The surface this nanobody covers is a mixed one. Helices supply leucine, isoleucine and proline side chains alongside lysines and an arginine, a glycine-containing loop leaves some backbone open, and the edge of a strand adds valine, glutamate and tyrosine. It belongs to a helix-turn-helix domain-containing protein of the IS30 transposase type, from Clostridium, possibly only one domain of it. Everything said here about structure or binding comes from computation; none of it has been measured at the bench.

Target sequence: MYHSNINTESRKNKHLNYEERITIQLRLKDGLTPYKIAKELGRPINTILNEIRRGTTTQIKQGNNVEVYLADTGEDVYKKASFKFLSYF

Starting nanobody, the first baseline: QVQLVESGGGLVQPGGSLRLSCAASGFEILFYHMYWVRQAPGKGPEWLSHMSGFYNIIKYTDSVKGRFTISRDNAKNTLYLQMNSLKPDDTAVYYCVARDDGPDGIDYWGQGTQVTVSS

The two are predicted to dock like this:
């Protein structure tokens, strides 16, 4: 018996996983605000805002500065910050 | 507290240019749908241009397309409207509007800046 993958109670208080970061990446490209993304994922808005800030870089495309969120960047930056706090070893 | 403050309006001759600014505080404009709206005397509001979401999806109404350019500076938290080839019909109060999609989703409006295009 399959359960919906969007279960707000099961994701509460957990770190964002990579699939959630990919969802953020796709929904930002679809034009959704972080508020709507937070509702879809069942996550607090600040969790989504902090993730977007974490995974966003400024890139130059055709001479213009553009902001780009990538799930890979968000996860990499998160893991490096967690290493500074908790020491992996 | 959310606040939007427009500036840059004034009197200009037909064919002239103005650049409007909207300084935002209390929120990051990168995360909101941002709009320029104008209201001429005796008319309803006209939603001129839209800068939507993180990736700057931009739309214009036909009456200003090609003459007006919306832009933003995320570091200064400021929205702009560059208005070129101004016509008397562009005379109006111009408002900056921020819209969130949250559960209390209301529009936040500035107080407006007057643009007058007259010979």
């Amino acid at each position: 018996m399959y359960h919906s993958n969007i279960n707000t109670e099961s994701r509460k208080n957990k770190h964002l996983n990579y699939e959630e970061r990919i969802t953020i990446q796709l929904r930002l490209k679809d034009g959704l605000t972080p508020y709507k993304i937070a509702k879809e994922l069942g996550r607090p808005i600040n969790t989504i805002l902090n993730e977007i800030r974490r995974g966003t870089t400024t890139q130059i495309k055709q001479g213009n500065n553009v902001e780009v969120y990538l799930a890979d960047t968000g996860e990499d930056v998160y893991k490096k910050a967690s290493f500074k706090f908790l020491s992996y070893f | 507290q959310v606040q939007l403050v427009e500036s840059g309006g004034g009197l200009v001759q037909p064919g002239g240019s103005l650049r409007l600014s909207c300084a935002a505080s209390g929120f990051e404009i990168l995360f909101y749908h941002m709009y320029w709206v104008r209201q001429a005397p005796g008319k309803g509001p006209e939603w001129l241009s839209h800068m939507s979401g993180f990736y700057n999806i931009i739309k214009y109404t036909d009456s200003v397309k090609g003459r007006f350019t919306i832009s933003r500076d995320n570091a200064k938290n400021t929205l702009y409207l560059q208005m070129n080839s101004l016509k008397p019909d562009d005379t109006a109060v111009y408002y900056c509007v921020a819209r969130d999609d949250g559960p209390d989703g209301i529009d936040y409006w500035g107080q407006g800046t007057q643009v007058t295009v007259s010979s």

Residues are numbered sequentially along each chain. The binder's three variable loops are CDR1, CDR2 and CDR3. The model gives no dependable pose for the starting nanobody, so its contacts cannot be read.

## Variant 1: F54Y and Y55R

These two neighboring CDR2 mutations are predicted to diminish binding, and the baseline stays. Neither sequence has a pose firm enough to show what residues 54 and 55 touch. F54Y only adds a hydroxyl, whereas Y55R replaces an aromatic ring with a flexible, positively charged chain. Loss of that ring may be part of the problem, but the two mutations are not separated.

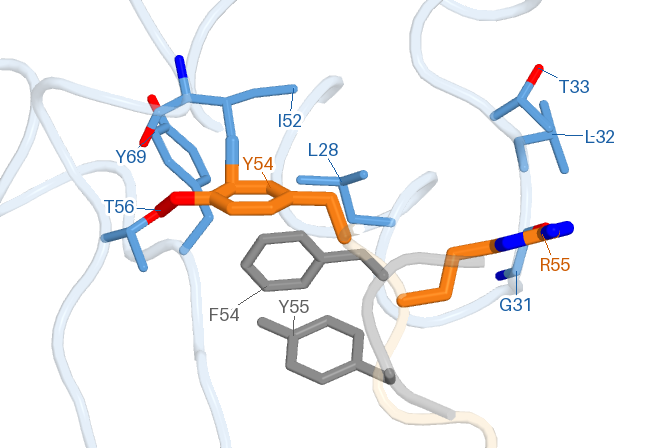
Close-up of F54Y and Y55R, with the old side chains in gray, the new ones in orange and target residues including Leu28, Ile52 and Tyr69 in blue. The close-ups each come from a single predicted structure, whose polar contacts are dashed; the text goes by what most predictions agree on, which may be fewer bonds.

## Variant 2: E28M and F31I

Both mutations lie in CDR1, and together they are computed to be unfavorable, so the baseline is kept. Contacts remain unreadable before and after. E28M removes a negative charge; F31I swaps an aromatic side chain for a smaller, still nonpolar one. With several basic residues on the target surface, the lost charge may matter, though this pair cannot show it.

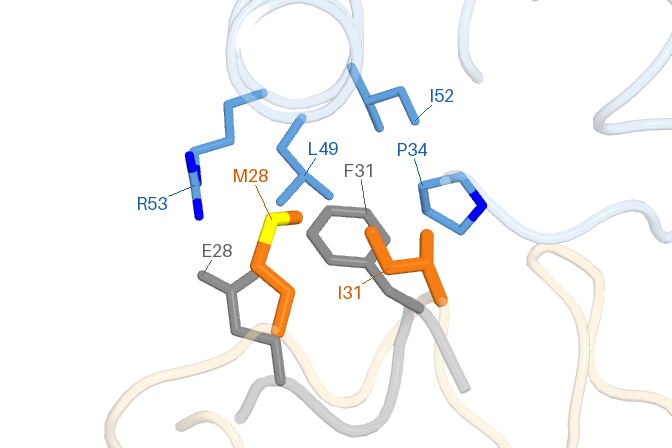
Close-up of F31I and E28M, with target residues Pro34, Leu49, Ile52 and Arg53.

## Variant 3: F31D and S52L

With F31D in CDR1 and S52L in CDR2, the variant is inferior by the score, and the baseline does not change. No reliable pose exists for either version. F31D puts a charge where a nonpolar ring was, and S52L does nearly the reverse, trading a small polar residue for a bulky greasy one. The charge at 31 is a plausible culprit, but S52L could contribute as well.

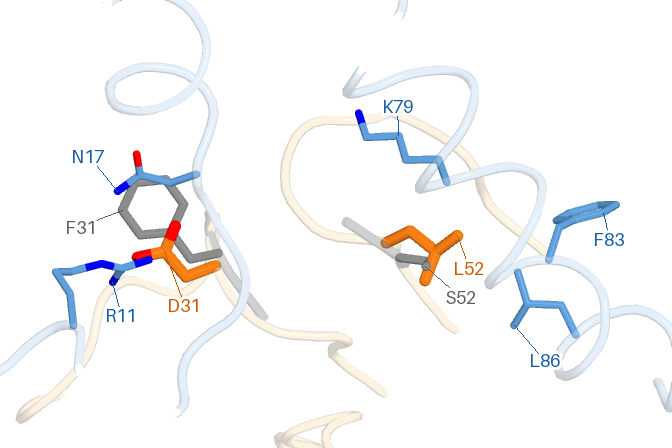
Close-up of F31D and S52L, with the old binder laid onto the new pose and target residues including Arg11, Lys79 and Phe83.

## Variant 4: D100N

This single CDR3 mutation is predicted to boost binding and becomes the new baseline. The starting Asp100 has no readable contacts; in the variant, Asn100 rests against the target's Tyr35. Asparagine is nearly the same size as aspartate but carries no charge, so a likely reason is that a neutral amide is easier to settle beside an aromatic ring than a carboxylate. Here nothing else changes, so the gain belongs to D100N.

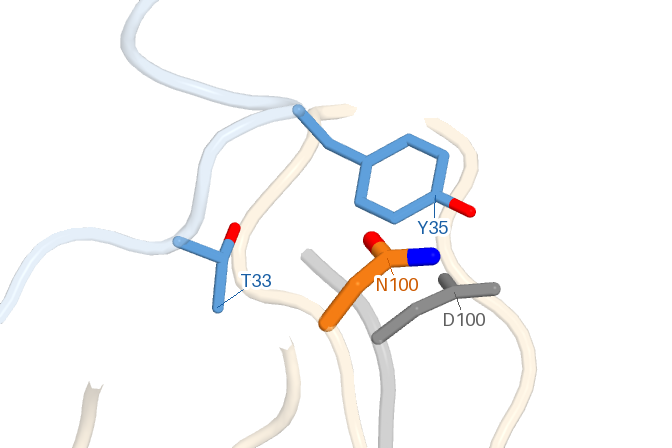
Close-up of D100N, with target residues Thr33 and Tyr35.

## Variant 5: F31Y and N100D

The pair, one mutation in CDR1 and one in CDR3, is predicted to destabilize the complex by a large margin; the baseline holds. In it, Phe31 lies against the target's Pro34, Leu49, Ile52 and Arg53, and Asn100 against Tyr35. The variant's pose is too uncertain to say what replaces these contacts. N100D restores the charge that variant 4 removes, while F31Y brings a polar hydroxyl to a largely nonpolar patch. Either could hurt.

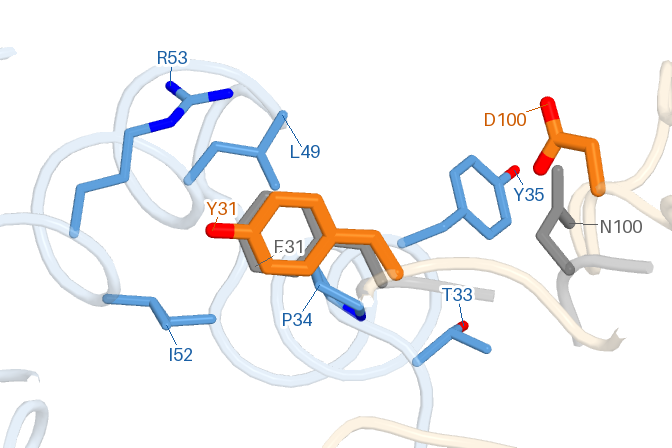
Close-up of F31Y and N100D, with target residues including Pro34, Tyr35, Leu49 and Arg53.

## Variant 6: G102R and P103V

These adjacent CDR3 mutations are computed to be unfavorable, leaving the baseline in place. Gly102 and Pro103 make only fleeting contact, with the target's Thr33 and Lys39 respectively, and the variant offers no dependable pose. G102R adds a positive charge to a loop that passes near a lysine, which may be unwelcome. The effect of P103V is not isolated.

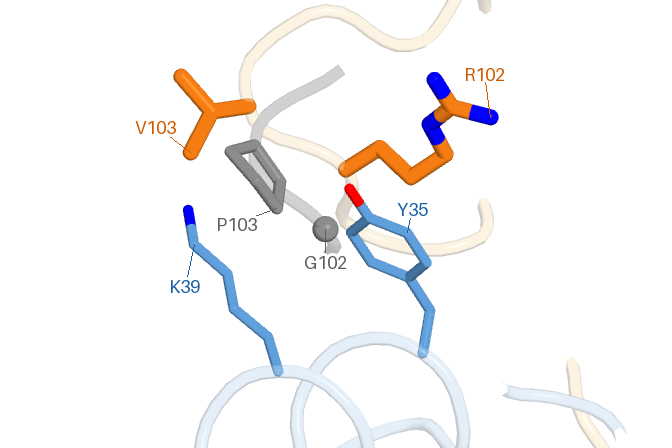
Close-up of G102R and P103V, with target residues Tyr35 and Lys39.

## Variant 7: Y55G and N100D

Combining Y55G in CDR2 with N100D in CDR3 gives a variant that is inferior by the score, and the baseline carries on. Tyr55 in the baseline packs against the target's Leu28, Lys29 and Val68, and its side chain hydrogen-bonds to the backbone of Tyr69. Glycine has no side chain with which to do either, a probable source of loss. N100D again brings back the charge beside Tyr35, so the blame may be shared.

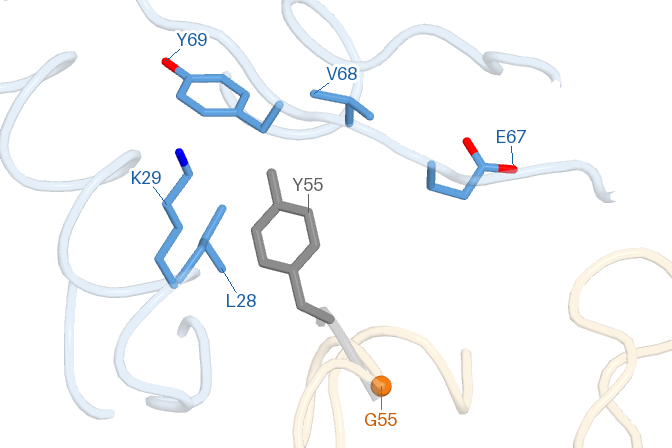
Close-up of Y55G, with the variant laid onto the earlier design's pose and target residues including Leu28, Lys29, Val68 and Tyr69.

## Variant 8: F31I and Y32R

This CDR1 pair is predicted to diminish binding severely, and the baseline remains. Phe31 sits on the nonpolar patch around Pro34 and Leu49, while Tyr32 both packs on and hydrogen-bonds to the target's Tyr35. No trustworthy pose shows the replacements. Y32R gives up an aromatic partner for Tyr35 and adds positive charge, a reasonable explanation, although F31I changes at the same time.

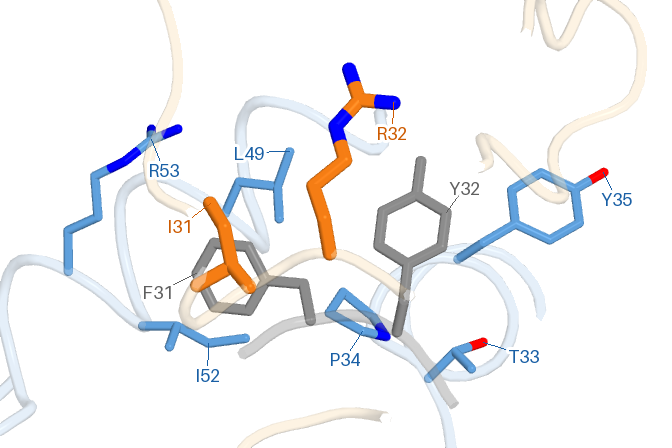
Close-up of F31I and Y32R, with target residues including Pro34, Tyr35, Leu49 and Arg53.

## Variant 9: F31L and N100W

F31L in CDR1 and N100W in CDR3 together are predicted to weaken the complex, so the baseline is retained. Phe31 covers Pro34, Leu49, Ile52 and Arg53 of the target; leucine stays nonpolar but loses the ring. Asn100 packs on Tyr35, and tryptophan is far larger. Its bulk may not fit there, but the variant's pose is too unsure to confirm this or to divide the loss.

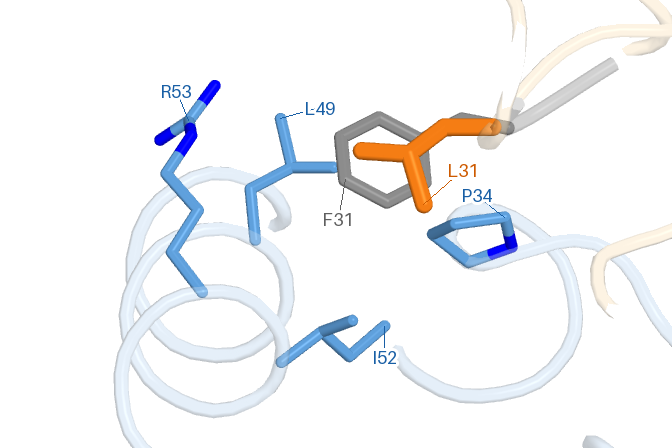
Close-up of F31L, with target residues Pro34, Leu49, Ile52 and Arg53.

## Variant 10: E28I and G53N

With E28I in CDR1 and G53N in CDR2, the variant is computed to be strongly unfavorable, and the baseline stands. Glu28 forms a salt bridge with the target's Arg53, which isoleucine, having no charge, cannot make. That is the likelier cause. Gly53 only grazes the target's Gly31, and the effect of adding a side chain there is unclear without a firm pose.

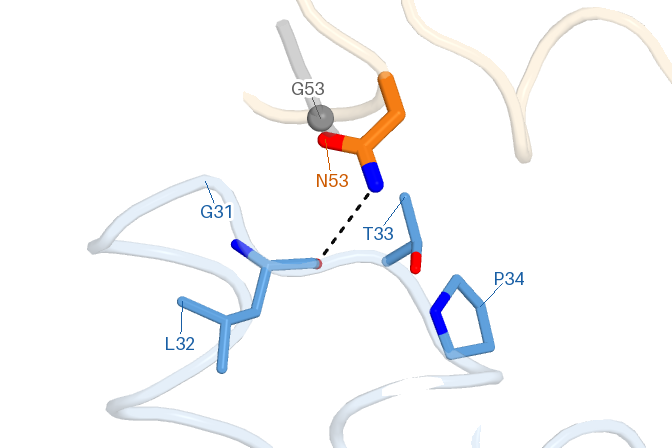
Close-up of G53N, with target residues Gly31, Leu32, Thr33 and Pro34.

## Variant 11: F31I and Y55I

Replacing two aromatics, one in CDR1 and one in CDR2, is predicted to destabilize the complex greatly; the baseline is unchanged. Phe31 occupies the Pro34 and Leu49 patch, and Tyr55 covers Leu28, Lys29 and Val68 while hydrogen-bonding to the backbone of Tyr69. Isoleucine is nonpolar but smaller than either ring and cannot make tyrosine's side-chain hydrogen bond. The two losses are not separated, and the new contacts are unresolved.

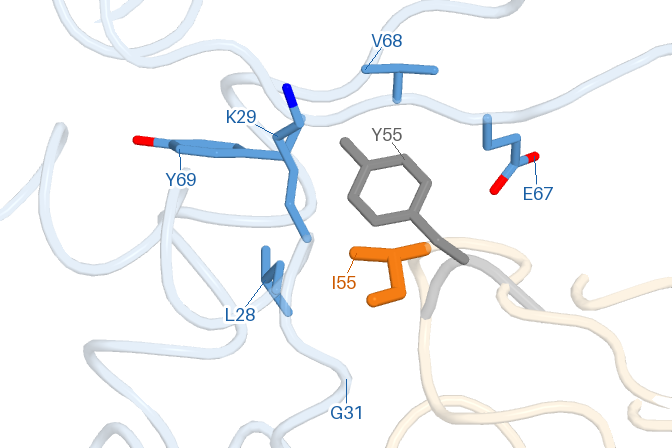
Close-up of Y55I, with target residues including Leu28, Lys29, Val68 and Tyr69.

## Variant 12: S52T and I57N

These CDR2 mutations together are predicted to stabilize the complex, and the variant becomes the new baseline. Contacts do not explain why. Residue 52 has no lasting contact with the target as serine or as threonine. Ile57 brushes against Lys29, Asp30 and Gly31, and Asn57 holds no steady contact at all. Asparagine may simply be more at ease than isoleucine beside such polar neighbors, but the credit cannot be assigned to one mutation.

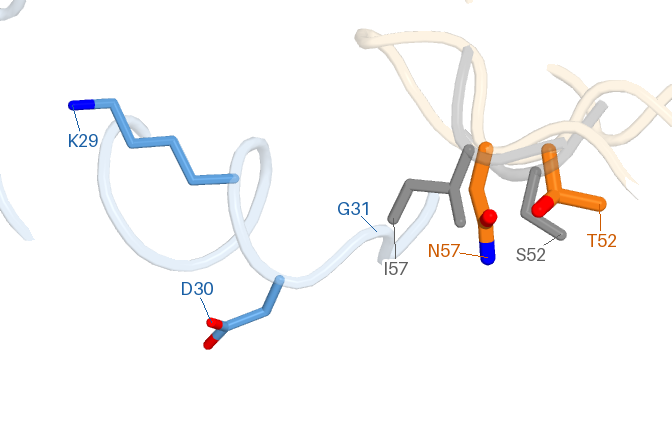
Close-up of I57N and S52T, with target residues Lys29, Asp30 and Gly31.

## Variant 13: F31I and P103Q

F31I in CDR1 and P103Q in CDR3 leave predicted binding essentially unchanged, and the baseline is not replaced. Ile31 keeps Pro34 and Leu49, gives up Ile52 and Arg53, and gains Tyr35; Gln103 loses the packing that Pro103 has on Lys39. Elsewhere, His33 gains a hydrogen bond to the backbone of the target's Gly31, while Tyr32 loses its hydrogen bond to Tyr35 and Phe54 its packing on Val68 and Tyr69. Gains and losses may offset each other. A nonpolar residue smaller than phenylalanine is therefore tolerable at 31, at least in this company.

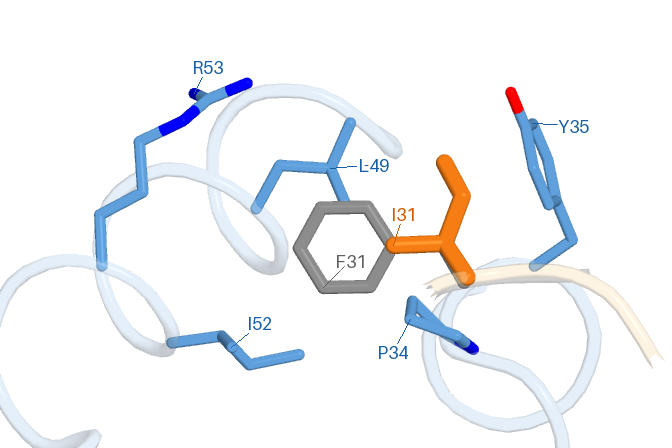
Close-up of F31I, with target residues including Pro34, Tyr35, Leu49 and Ile52.

## Variant 14: H33R and Y55F

H33R in CDR1 with Y55F in CDR2 is predicted to boost binding by a large margin, making this the new baseline. His33 packs on the target's Thr33; Arg33 instead uses its side chain to hydrogen-bond to the backbone of Gly31. Phe55 loses tyrosine's hydrogen bond to the backbone of Tyr69 but keeps Leu28, Lys29 and Val68, adds packing on Tyr69, and pairs backbone to backbone with Glu67. Nearby, Asn57 now hydrogen-bonds to the backbone of Leu28. Phenylalanine's ring may suit this partly nonpolar site without needing the hydroxyl, yet the two mutations share the credit.

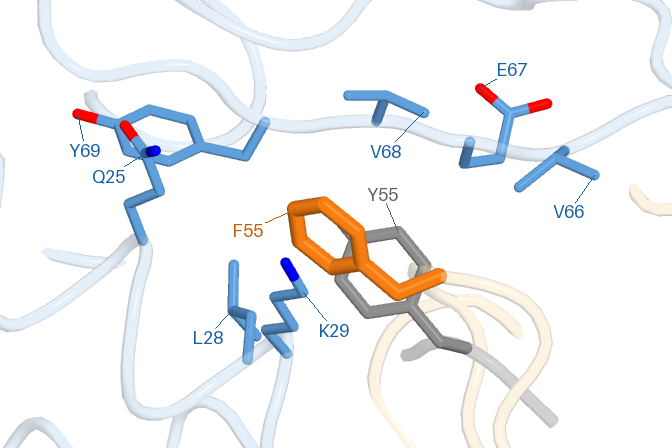
Close-up of Y55F, with target residues including Leu28, Lys29, Glu67, Val68 and Tyr69.

## Variant 15: N56V and D107E

N56V in CDR2 and D107E in CDR3 are together computed to be favorable, and the variant becomes the new baseline. Residue 56 packs on the target's Val66 both before and after, but valine offers a nonpolar match where asparagine is polar, a likely source of the gain. Residue 107 has no steady target contact in either form, and D107E preserves the charge. Its share remains unknown.

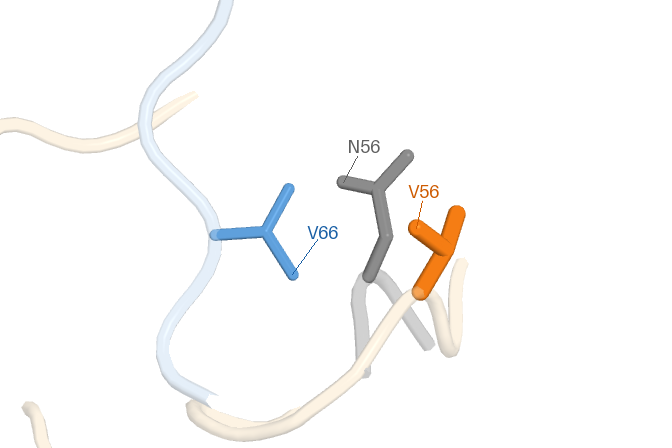
Close-up of N56V, with target residue Val66.

## Variant 16: Y32Q and F55Q

Putting glutamine at both positions, in CDR1 and CDR2, is predicted to diminish binding sharply, so the baseline is kept. Tyr32 packs on the target's Tyr35, and Phe55 covers Leu28, Lys29 and Val68 beside its backbone pairing with Glu67. Glutamine is polar and lacks a ring, so it probably serves both sites poorly. The variant's own contacts are not reliable enough to apportion the damage.

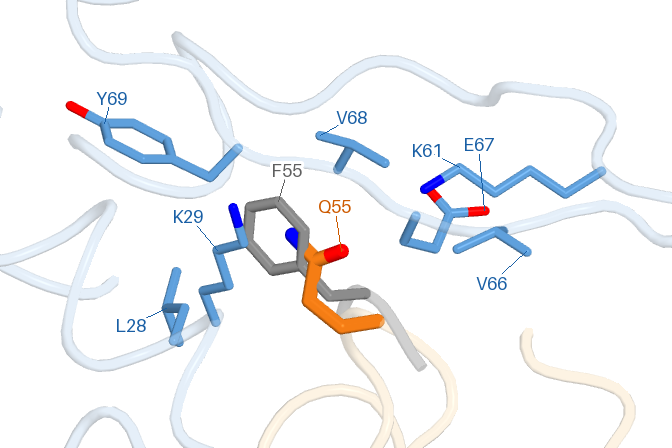
Close-up of F55Q, with target residues including Leu28, Lys29, Glu67, Val68 and Tyr69.

## Variant 17: F55Y and N100D

F55Y in CDR2 and N100D in CDR3 make the variant inferior by the score, and the baseline stays. Tyr55 keeps the contacts of Phe55 and even regains a side-chain hydrogen bond to the backbone of Tyr69. Asp100, like Asn100, packs on Tyr35 and hydrogen-bonds through its backbone to Thr33. The one contact lost is Pro103 on Lys39. This contact list does not account for the result well; the charge restored by N100D may carry a cost it does not show.

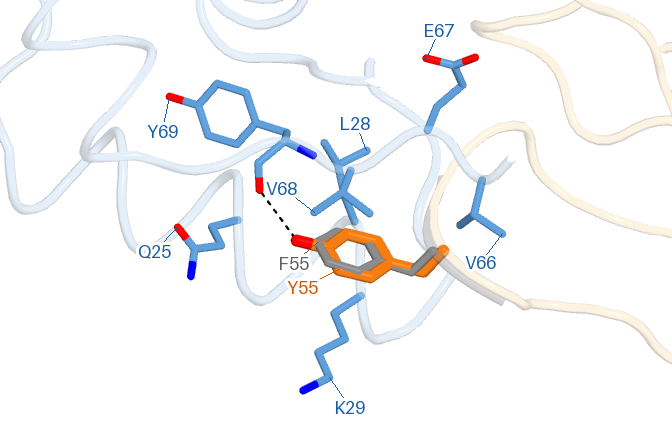
Close-up of F55Y, with target residues including Leu28, Lys29, Glu67, Val68 and Tyr69.

## The best design and what the target wants

The best design overall is variant 15, which is predicted to bind far better than the starting nanobody and has a confident modelled pose. It carries S52T, I57N, H33R, Y55F, N56V, D100N and D107E.

Best nanobody sequence: QVQLVESGGGLVQPGGSLRLSCAASGFEILFYRMYWVRQAPGKGPEWLSHMTGFFVNIKYTDSVKGRFTISRDNAKNTLYLQMNSLKPDDTAVYYCVARNDGPDGIEYWGQGTQVTVSS

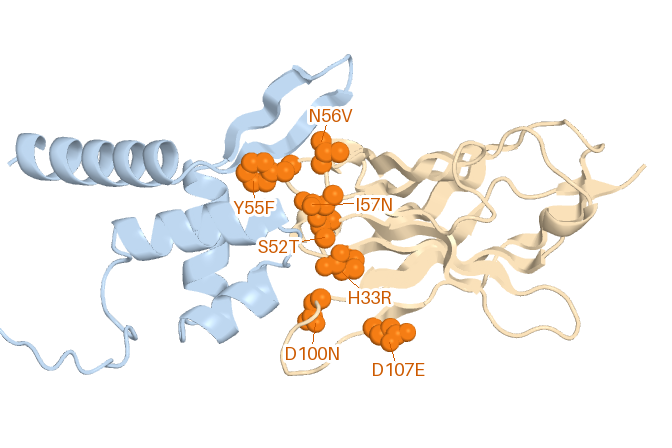
The whole complex, with the target in pale blue, the binder in pale orange and the side chains that differ from the start as orange spheres.

The predictions favor an aromatic residue at 55, over the target's Leu28, Lys29 and Val68. Arginine, glycine, isoleucine and glutamine there all appear in weaker variants, and phenylalanine is favored over tyrosine, though always alongside a second mutation. Next to it, Val56 gives Val66 a nonpolar partner, and Phe54 packs on Leu28 and Ile52.

In CDR1, position 31 calls for a nonpolar side chain against Pro34 and Leu49. Phenylalanine is the safest choice; isoleucine is tolerated once but also appears in losing pairs, and the variants with aspartate or tyrosine do worse. Tyr32 is best kept as an aromatic partner for Tyr35, since the pairs containing arginine or glutamine there fare much worse. Glu28 supplies the negative charge that answers Arg53, and Arg33 reaches the open backbone of Gly31.

Asn100 is the clearest single lesson: removing aspartate's charge helps on its own, and every pair that restores it is weaker. Asn57 hydrogen-bonds to the backbone of Leu28 and Lys29 in the best design, though its benefit is never separated from that of S52T.

What the predictions advise against is charge at 31 or 100, loss of the ring at 32 or 55, and loss of the negative charge at 28. Bulk at 53, 100 or 102 also looks risky, but each of those cases includes another mutation, so that caution is weaker.